# Fitting a nanobody to a thioesterase surface

The site on this target, a thioesterase domain-containing protein from Pseudomonadota, posed a mixed chemical problem. Hydrophobic side chains lay among charged helical residues and strand backbone, so a binder had to cover nonpolar surface without depriving polar groups of partners. Every structure and binding effect described here was predicted by computation, not measured.

Target sequence: MKPIFSIPVRVYYEDTDAAGVVYYANYLKFMERARTEWLRQLGFEQDELVRRSGVLFAVRSITADFIKPARFNDLLQATVAVQRVGGASLTFAQTIERDGAALCQGEVKIACLAAGDFTPRAVPRDILERVEAHRLT

Starting nanobody sequence: EVQLVESGGGLVQPGGSLRLSCAASGGTFIILLMGWFRQAPGKEREFVAAIFTLSGSTAYADSVKGRFTISADNSKNTAYLQMNSLKPEDTAVYYCAKVSLGGLVDWGQGTLVTVSS

Modelled complex:
Amino acid sequence: MKPIFSIPVRVYYEDTDAAGVVYYANYLKFMERARTEWLRQLGFEQDELVRRSGVLFAVRSITADFIKPARFNDLLQATVAVQRVGGASLTFAQTIERDGAALCQGEVKIACLAAGDFTPRAVPRDILERVEAHRLT
Amino acid sequence: EVQLVESGGGLVQPGGSLRLSCAASGGTFIILLMGWFRQAPGKEREFVAAIFTLSGSTAYADSVKGRFTISADNSKNTAYLQMNSLKPEDTAVYYCAKVSLGGLVDWGQGTLVTVSS
Repeated sequence: MKPIFSIPVRVYYEDTDAAGVVYYANYLKFMERARTEWLRQLGFEQDELVRRSGVLFAVRSITADFIKPARFNDLLQATVAVQRVGGASLTFAQTIERDGAALCQGEVKIACLAAGDFTPRAVPRDILERVEAHRLT
Repeated sequence: EVQLVESGGGLVQPGGSLRLSCAASGGTFIILLMGWFRQAPGKEREFVAAIFTLSGSTAYADSVKGRFTISADNSKNTAYLQMNSLKPEDTAVYYCAKVSLGGLVDWGQGTLVTVSS
């Protein structure tokens, strides 16, 4: 089985409510961080994409199941798996895990936008080629 | 519908600083991306900076990198552009734009920044 890309995430006090439980919106923050690092390991940094390719990625839609709470000082894994490659979008399956158990599972669709006006734009070919090559390995 | 109001523009001498604000109101949409753009007279609008509001990640045009800093206060749905070491070529109308969940893009009306002796 191929390893799924993931990053470690330590839950800090600032991520939690008064009871030490992670706010639901912060799972989306962890997922976004993981996607940013996933793109970086493919050779594409978000700020350089604006400069070199004139595009950036923004969330178009997200669905999420909140299964069990994460708490202050948990060490989580935020995963990224490409589910679908569209012409102007990428769809990910993402999970926030603790010790191999899912705490939150989501499907996230990102859109490629022109940096100059934030309108939809085709995903650059070099990105598509890297995504497809990585996906097949 | 999100409404955007820019503020903080004005006249400043070269080497000076200004801080622009872009406040969003009028909606319950989750704002995922906020950006600043500028348009100098006779030129096309160009990208300046963007911030991904959930992660705090930023991107900058090469012409402003190291001098301008974008930030966001998510509790106020406000983006800021701190502009330092201003040059005459930074003179433009500065616009903010926001992308909400669902892909809706909203633009502000602009605020003029003039950098001259």

Numbering is sequential along each chain, not by an antibody scheme. Each mutant was compared with the reference, the best design up to that point.

## 1. Position 99 in CDR3

The first edit was Val99 to Leu, where valine packed against the target's Leu113 and Phe118. Predicted binding was essentially unchanged, and valine stayed. Leucine only grazed these residues and Ala58, suggesting that its extra length bought no closer fit.

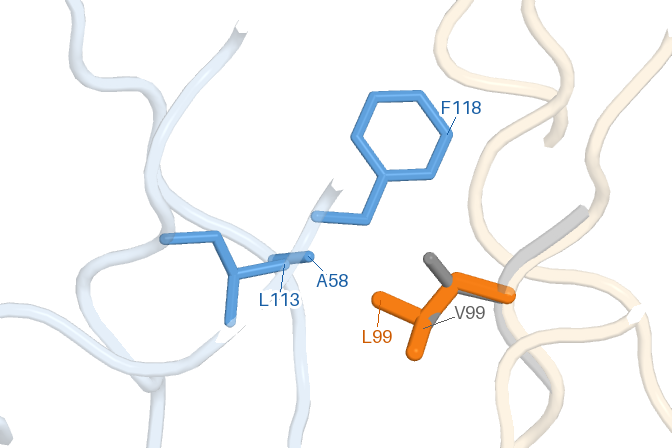
Val99 to Leu near the target's Ala58, Leu113 and Phe118, with the old side chain gray, the new one orange and target residues blue. Only one of the repeated predictions is pictured each time, with dashes for its possible hydrogen bonds; the description keeps to bonds found in a majority of the models.

## 2. Positions 33, 35 and 99

This mutant combined Leu33 to Phe, Gly35 to Ala and Val99 to Glu. Leu33 rested on the target's Leu56 and Phe118, Val99 on Leu113 and Phe118, and Gly35 brushed Phe118. The set came out behind in the prediction and was dropped. No reliable pose emerged. Crowding or a buried charge could have been responsible, but no edit could be singled out.

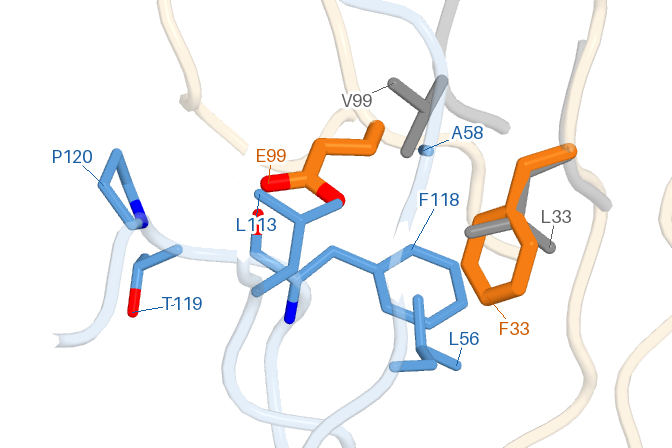
Leu33 to Phe and Val99 to Glu, laid onto the earlier pose near the target's Leu56, Leu113 and Phe118.

## 3. Position 35 in CDR1

The edit Gly35 to Met added a flexible side chain where glycine skimmed the target's Phe118. Predicted affinity fell, and glycine was kept. The complex could not be modelled confidently, perhaps because methionine lacked room.

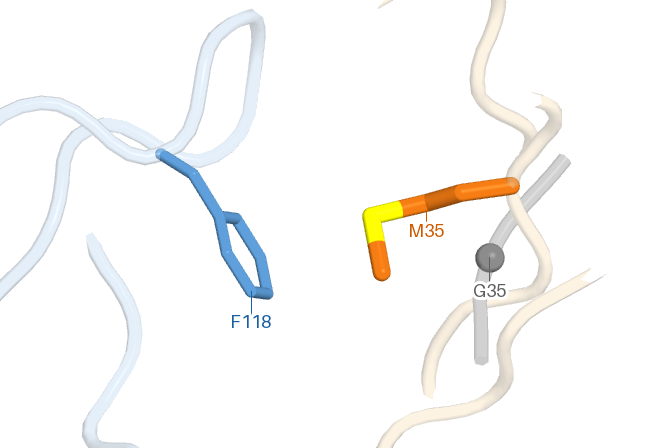
Gly35 to Met beside the target's Phe118.

## 4. Position 52 in CDR2

Phe52 to Trp enlarged a ring that lay against the target's Gln46. The edit was computed to be strongly favorable and entered the reference. Tryptophan packed against the target's Glu32, Gln46 and Leu56 and hydrogen-bonded to the Phe57 backbone. Indole probably suited this mixed patch by offering both a broad face and an NH donor, which phenylalanine lacks.

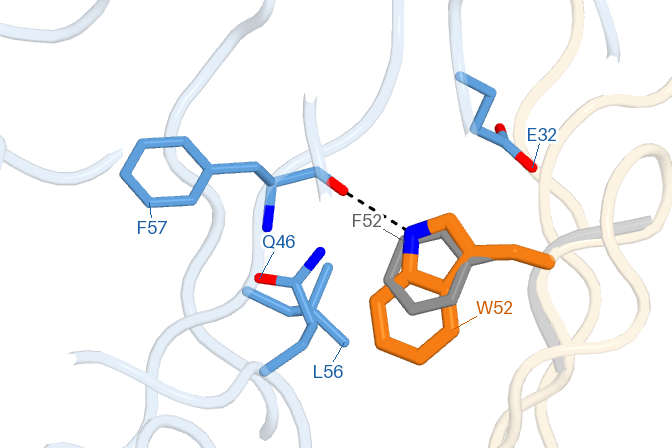
Phe52 to Trp among the target's Glu32, Gln46, Leu56 and Phe57.

## 5. Position 33 in CDR1

Leu33 to Ile altered the branching of a residue now touching the target's Leu56, Ala58 and Phe118. The prediction came out level, so leucine remained. Isoleucine kept Ala58 and Phe118 but lost Leu56, apparently at little cost.

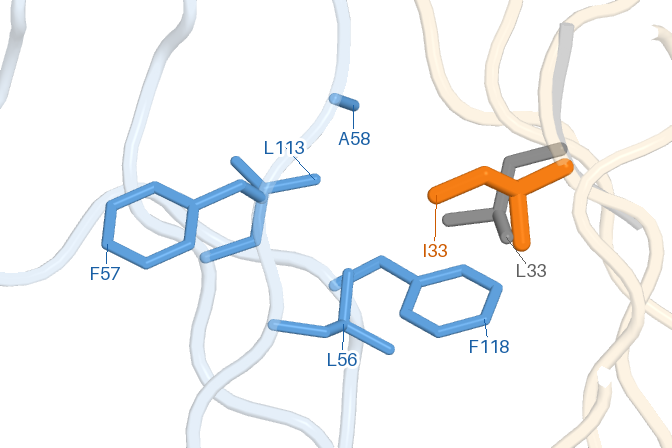
Leu33 to Ile near the target's Leu56, Ala58 and Phe118.

## 6. Position 54 in CDR2

Leu54 to Asp introduced a charge where leucine contacted the target's Leu28 and Lys29. Predicted affinity fell sharply, and the edit was discarded. Aspartate lay against the target's Lys29 and Glu32, leaving Leu28. Glu32 also lost its packing with the binder's Trp52 and its hydrogen bond to the Ser55 backbone. Lost hydrophobic cover and repulsion between carboxylates were plausible causes.

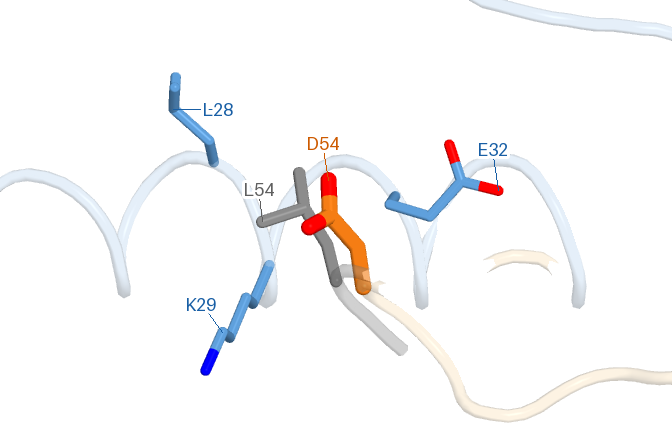
Leu54 to Asp beside the target's Leu28, Lys29 and Glu32.

## 7. Position 55 in CDR2

Ser55 to Thr concerned a residue that packed against the target's Glu32 and hydrogen-bonded to it through backbone and side chain. Predicted binding improved, and the mutant became the reference. Threonine preserved these interactions and also reached the target's Arg33, so its methyl group probably added packing without sacrificing the hydroxyl.

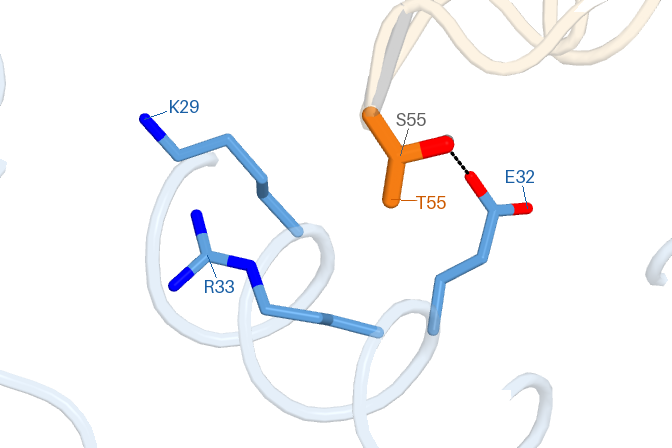
Ser55 to Thr near the target's Lys29, Glu32 and Arg33.

## 8. Position 35 in CDR1

Gly35 to Phe placed a ring where glycine had lightly touched the target's Phe118. This was computed to be strongly unfavorable and was not retained. As with methionine, the pose was uncertain, consistent with too little space for a large side chain.

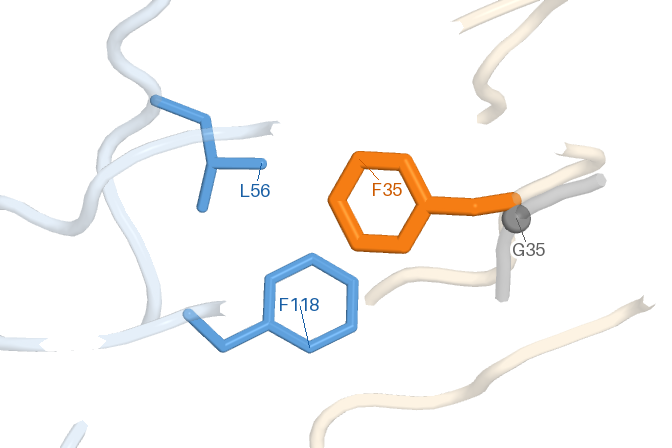
Gly35 to Phe near the target's Leu56 and Phe118.

## 9. Position 30 in CDR1

Ile30 to Met changed a residue with no persistent target contact. Predicted affinity held steady, and the reference stood. Methionine reached the target's Leu28 and the binder's Leu101 met the target's Ser61, but these additions evidently counted for little.

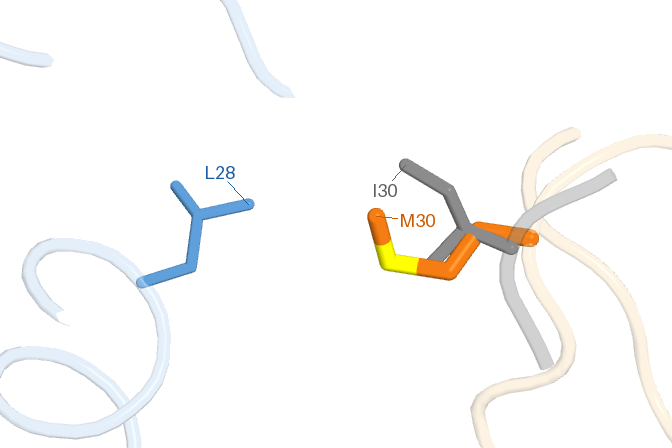
Ile30 to Met beside the target's Leu28.

## 10. Position 54 in CDR2

With Leu54 to Phe, a ring replaced the leucine lying on the target's Leu28 and Lys29. Predicted binding was reduced, so leucine stayed. Phenylalanine touched both and also Glu32, but the binder's Thr55 lost its hydrogen bonds to that glutamate, and Leu33 left the target's Ala58. Together with the aspartate result, this suggested that size mattered here as well as hydrophobicity.

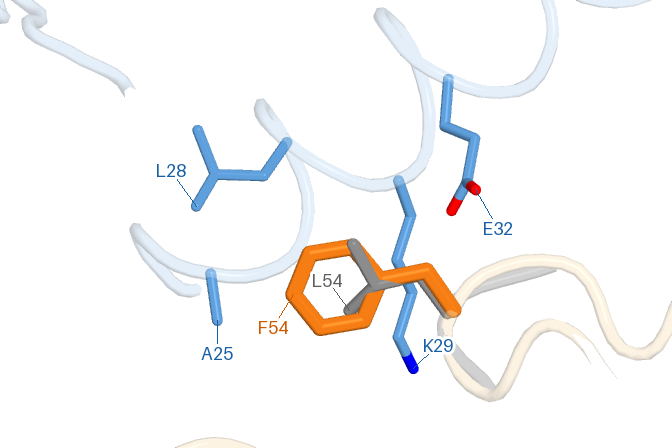
Leu54 to Phe among the target's Ala25, Leu28, Lys29 and Glu32.

## 11. Positions 29 and 103

Phe29 to Ser in CDR1 accompanied Gly103 to Leu in CDR3. Phe29 had no lasting target contact, while Gly103 grazed the target's Arg60. The pair came out ahead in the prediction and was carried forward. Leu103 packed against the target's Arg60, Ala111 and Leu113, Ser29 made no steady contact, and Leu33 lost the target's Ala58. The new nonpolar packing offered a likely explanation, although neither edit was tested alone.

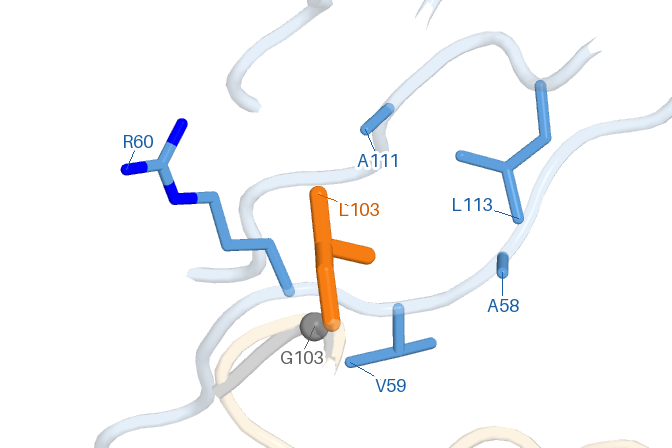
Gly103 to Leu near the target's Arg60, Ala111 and Leu113.

## 12. Position 97 in CDR3

Ala97 to Leu enlarged a residue resting on the target's Phe118. Predicted affinity dropped steeply, and alanine was retained. Leucine still touched Phe118, but the pose shifted, separating the binder's Phe47 from the target's Ala115 and breaking Thr55's hydrogen bonds to the target's Glu32. The added bulk probably acted as a wedge.

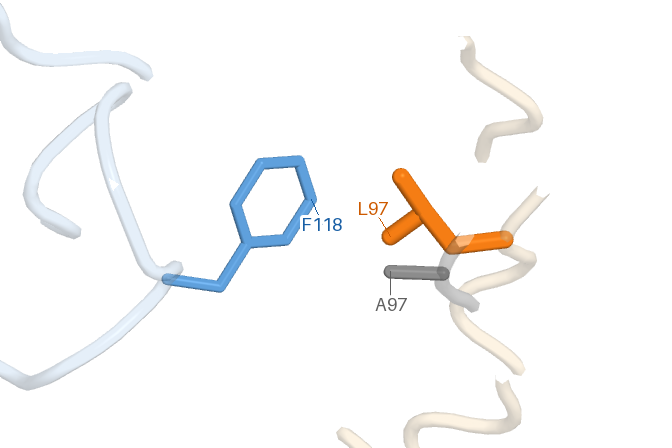
Ala97 to Leu against the target's Phe118.

## 13. Position 32 in CDR1

Leu32 to Ile reshaped a side chain contacting the target's Val59. The edit was computed to be neutral and was set aside. Isoleucine added the target's Ala58, and the binder's Leu101 gained Val59, yet these contacts brought no clear predicted benefit.

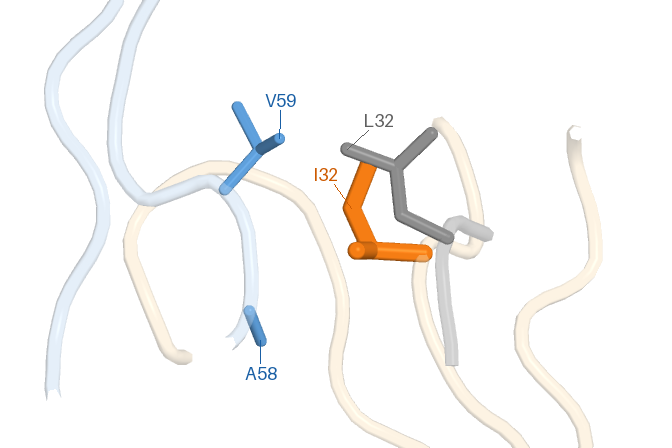
Leu32 to Ile beside the target's Ala58 and Val59.

## 14. Position 104 in CDR3

Leu104 to Asn put an amide in place of a residue making no stable target contact. Predicted binding was unchanged, as was the reference. Asparagine also stayed clear of the target, which probably explained the tolerance.

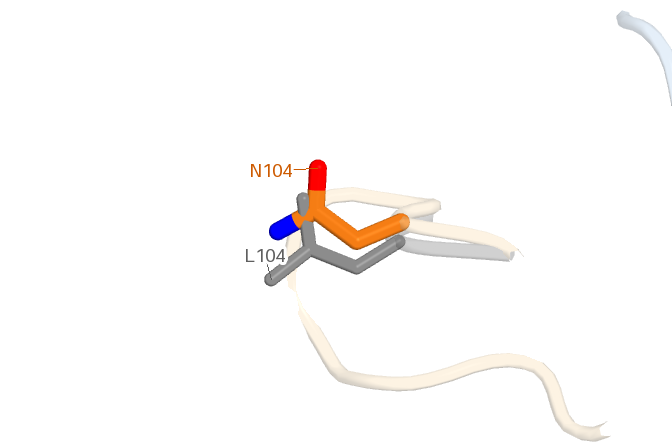
Leu104 to Asn, with no target residue close enough to draw.

## 15. Positions 32 and 97

Leu32 to Met was paired with Ala97 to Pro, at positions touching the target's Val59 and Phe118, respectively. The mutant came out behind in the prediction, and neither edit was kept. Methionine held Val59, but proline scarcely reached Phe118. Packing was gained and lost elsewhere, and the binder's Gly102 lost its backbone hydrogen bond to the target's Arg60. Proline may have distorted CDR3, although its effect was not isolated.

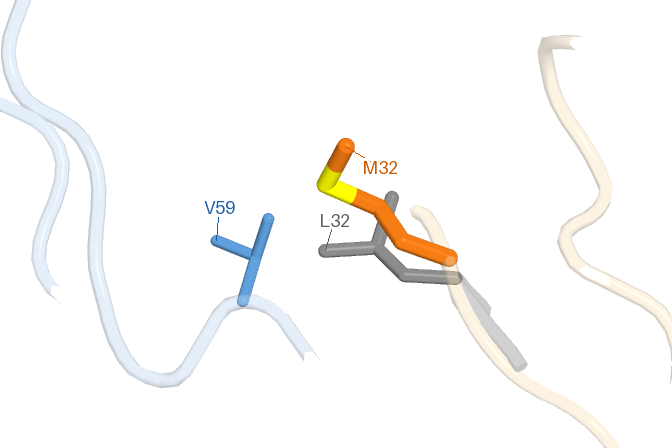
Leu32 to Met beside the target's Val59.

## 16. Positions 30, 32 and 33

This mutant united Ile30 to Met, Leu32 to Ile and Leu33 to Ile. Ile30 had no steady contact, Leu32 touched the target's Val59, and Leu33 its Leu56 and Phe118. Predicted affinity rose, and all three edits joined the reference.

On the target, Met30 reached Leu28, Ile32 covered Ala58 and Val59, and Ile33 touched Ala58. The binder's Leu54 gained the target's Glu32 and Leu101 gained Val59, while Thr55 lost its backbone hydrogen bond. Each edit had been neutral alone on an earlier reference, so small effects may have accumulated as the loop repacked.

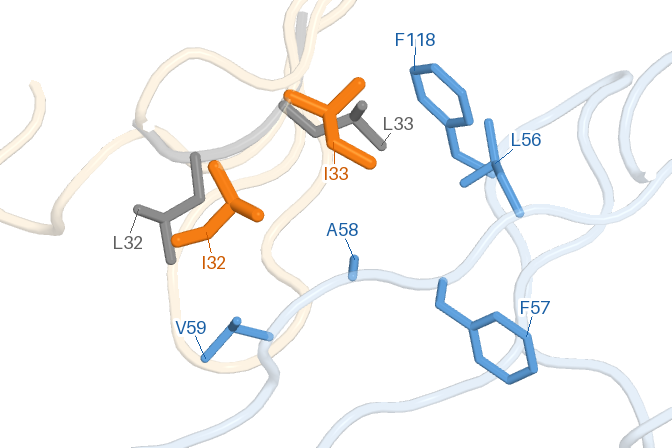
Leu33 to Ile and Leu32 to Ile near the target's Leu56, Ala58, Val59 and Phe118.

## 17. Position 99 in CDR3

Val99 to Ile extended the valine lying against the target's Leu113 and Phe118. Predicted affinity barely moved, and valine remained. Isoleucine kept Phe118 and traded Leu113 for the target's Ala58, apparently an even exchange.

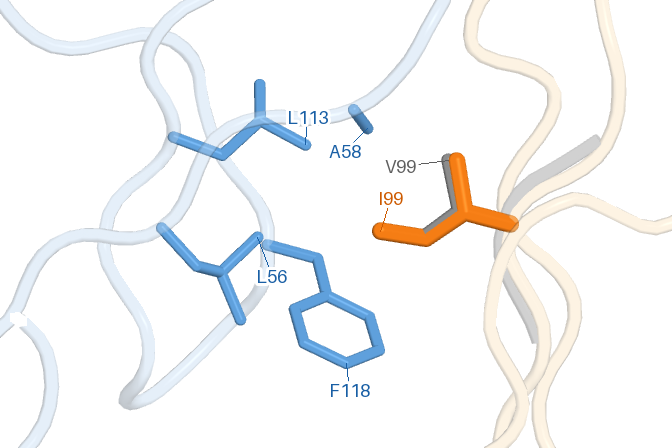
Val99 to Ile among the target's Ala58, Leu113 and Phe118.

## What the target wanted from a binder

Mutant 16 was the best design, far ahead of the start in the prediction and with a confidently modelled interface. It carried Ser29, Met30, Ile32, Ile33, Trp52, Thr55 and Leu103.

Final sequence: EVQLVESGGGLVQPGGSLRLSCAASGGTSMIIIMGWFRQAPGKEREFVAAIWTLTGSTAYADSVKGRFTISADNSKNTAYLQMNSLKPEDTAVYYCAKVSLGLLVDWGQGTLVTVSS

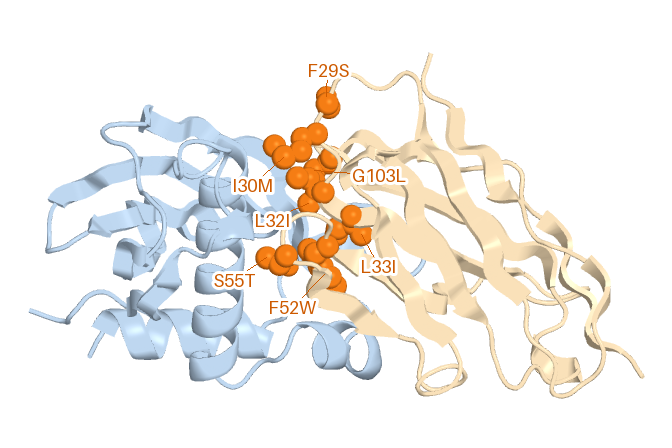
The final complex, with the target pale blue, the binder pale orange and side chains differing from the start as orange spheres.

In CDR2, the predictions favored tryptophan at 52 to reach the target's Phe57 backbone, leucine at 54 over its Leu28, and threonine at 55 to hydrogen-bond with its Glu32. Along the target's strands, they favored aliphatic residues at binder positions 32, 33 and 103, adopted in combinations, while valine, leucine and isoleucine served comparably at 99.

The binder's Phe37, Ala97, Val99 and Val105 surrounded the target's Phe118. The backbone bond from Gly102 to the target's Arg60 persisted, as did framework contacts from Phe47, Ala59 and Trp107 and the salt bridge from Asp62 to the target's Arg51, though none was edited.

The predictions disfavored bulk at binder positions 35 and 97, and either an acid or an aromatic ring at 54. Additional contacts alone did not ensure better predicted binding.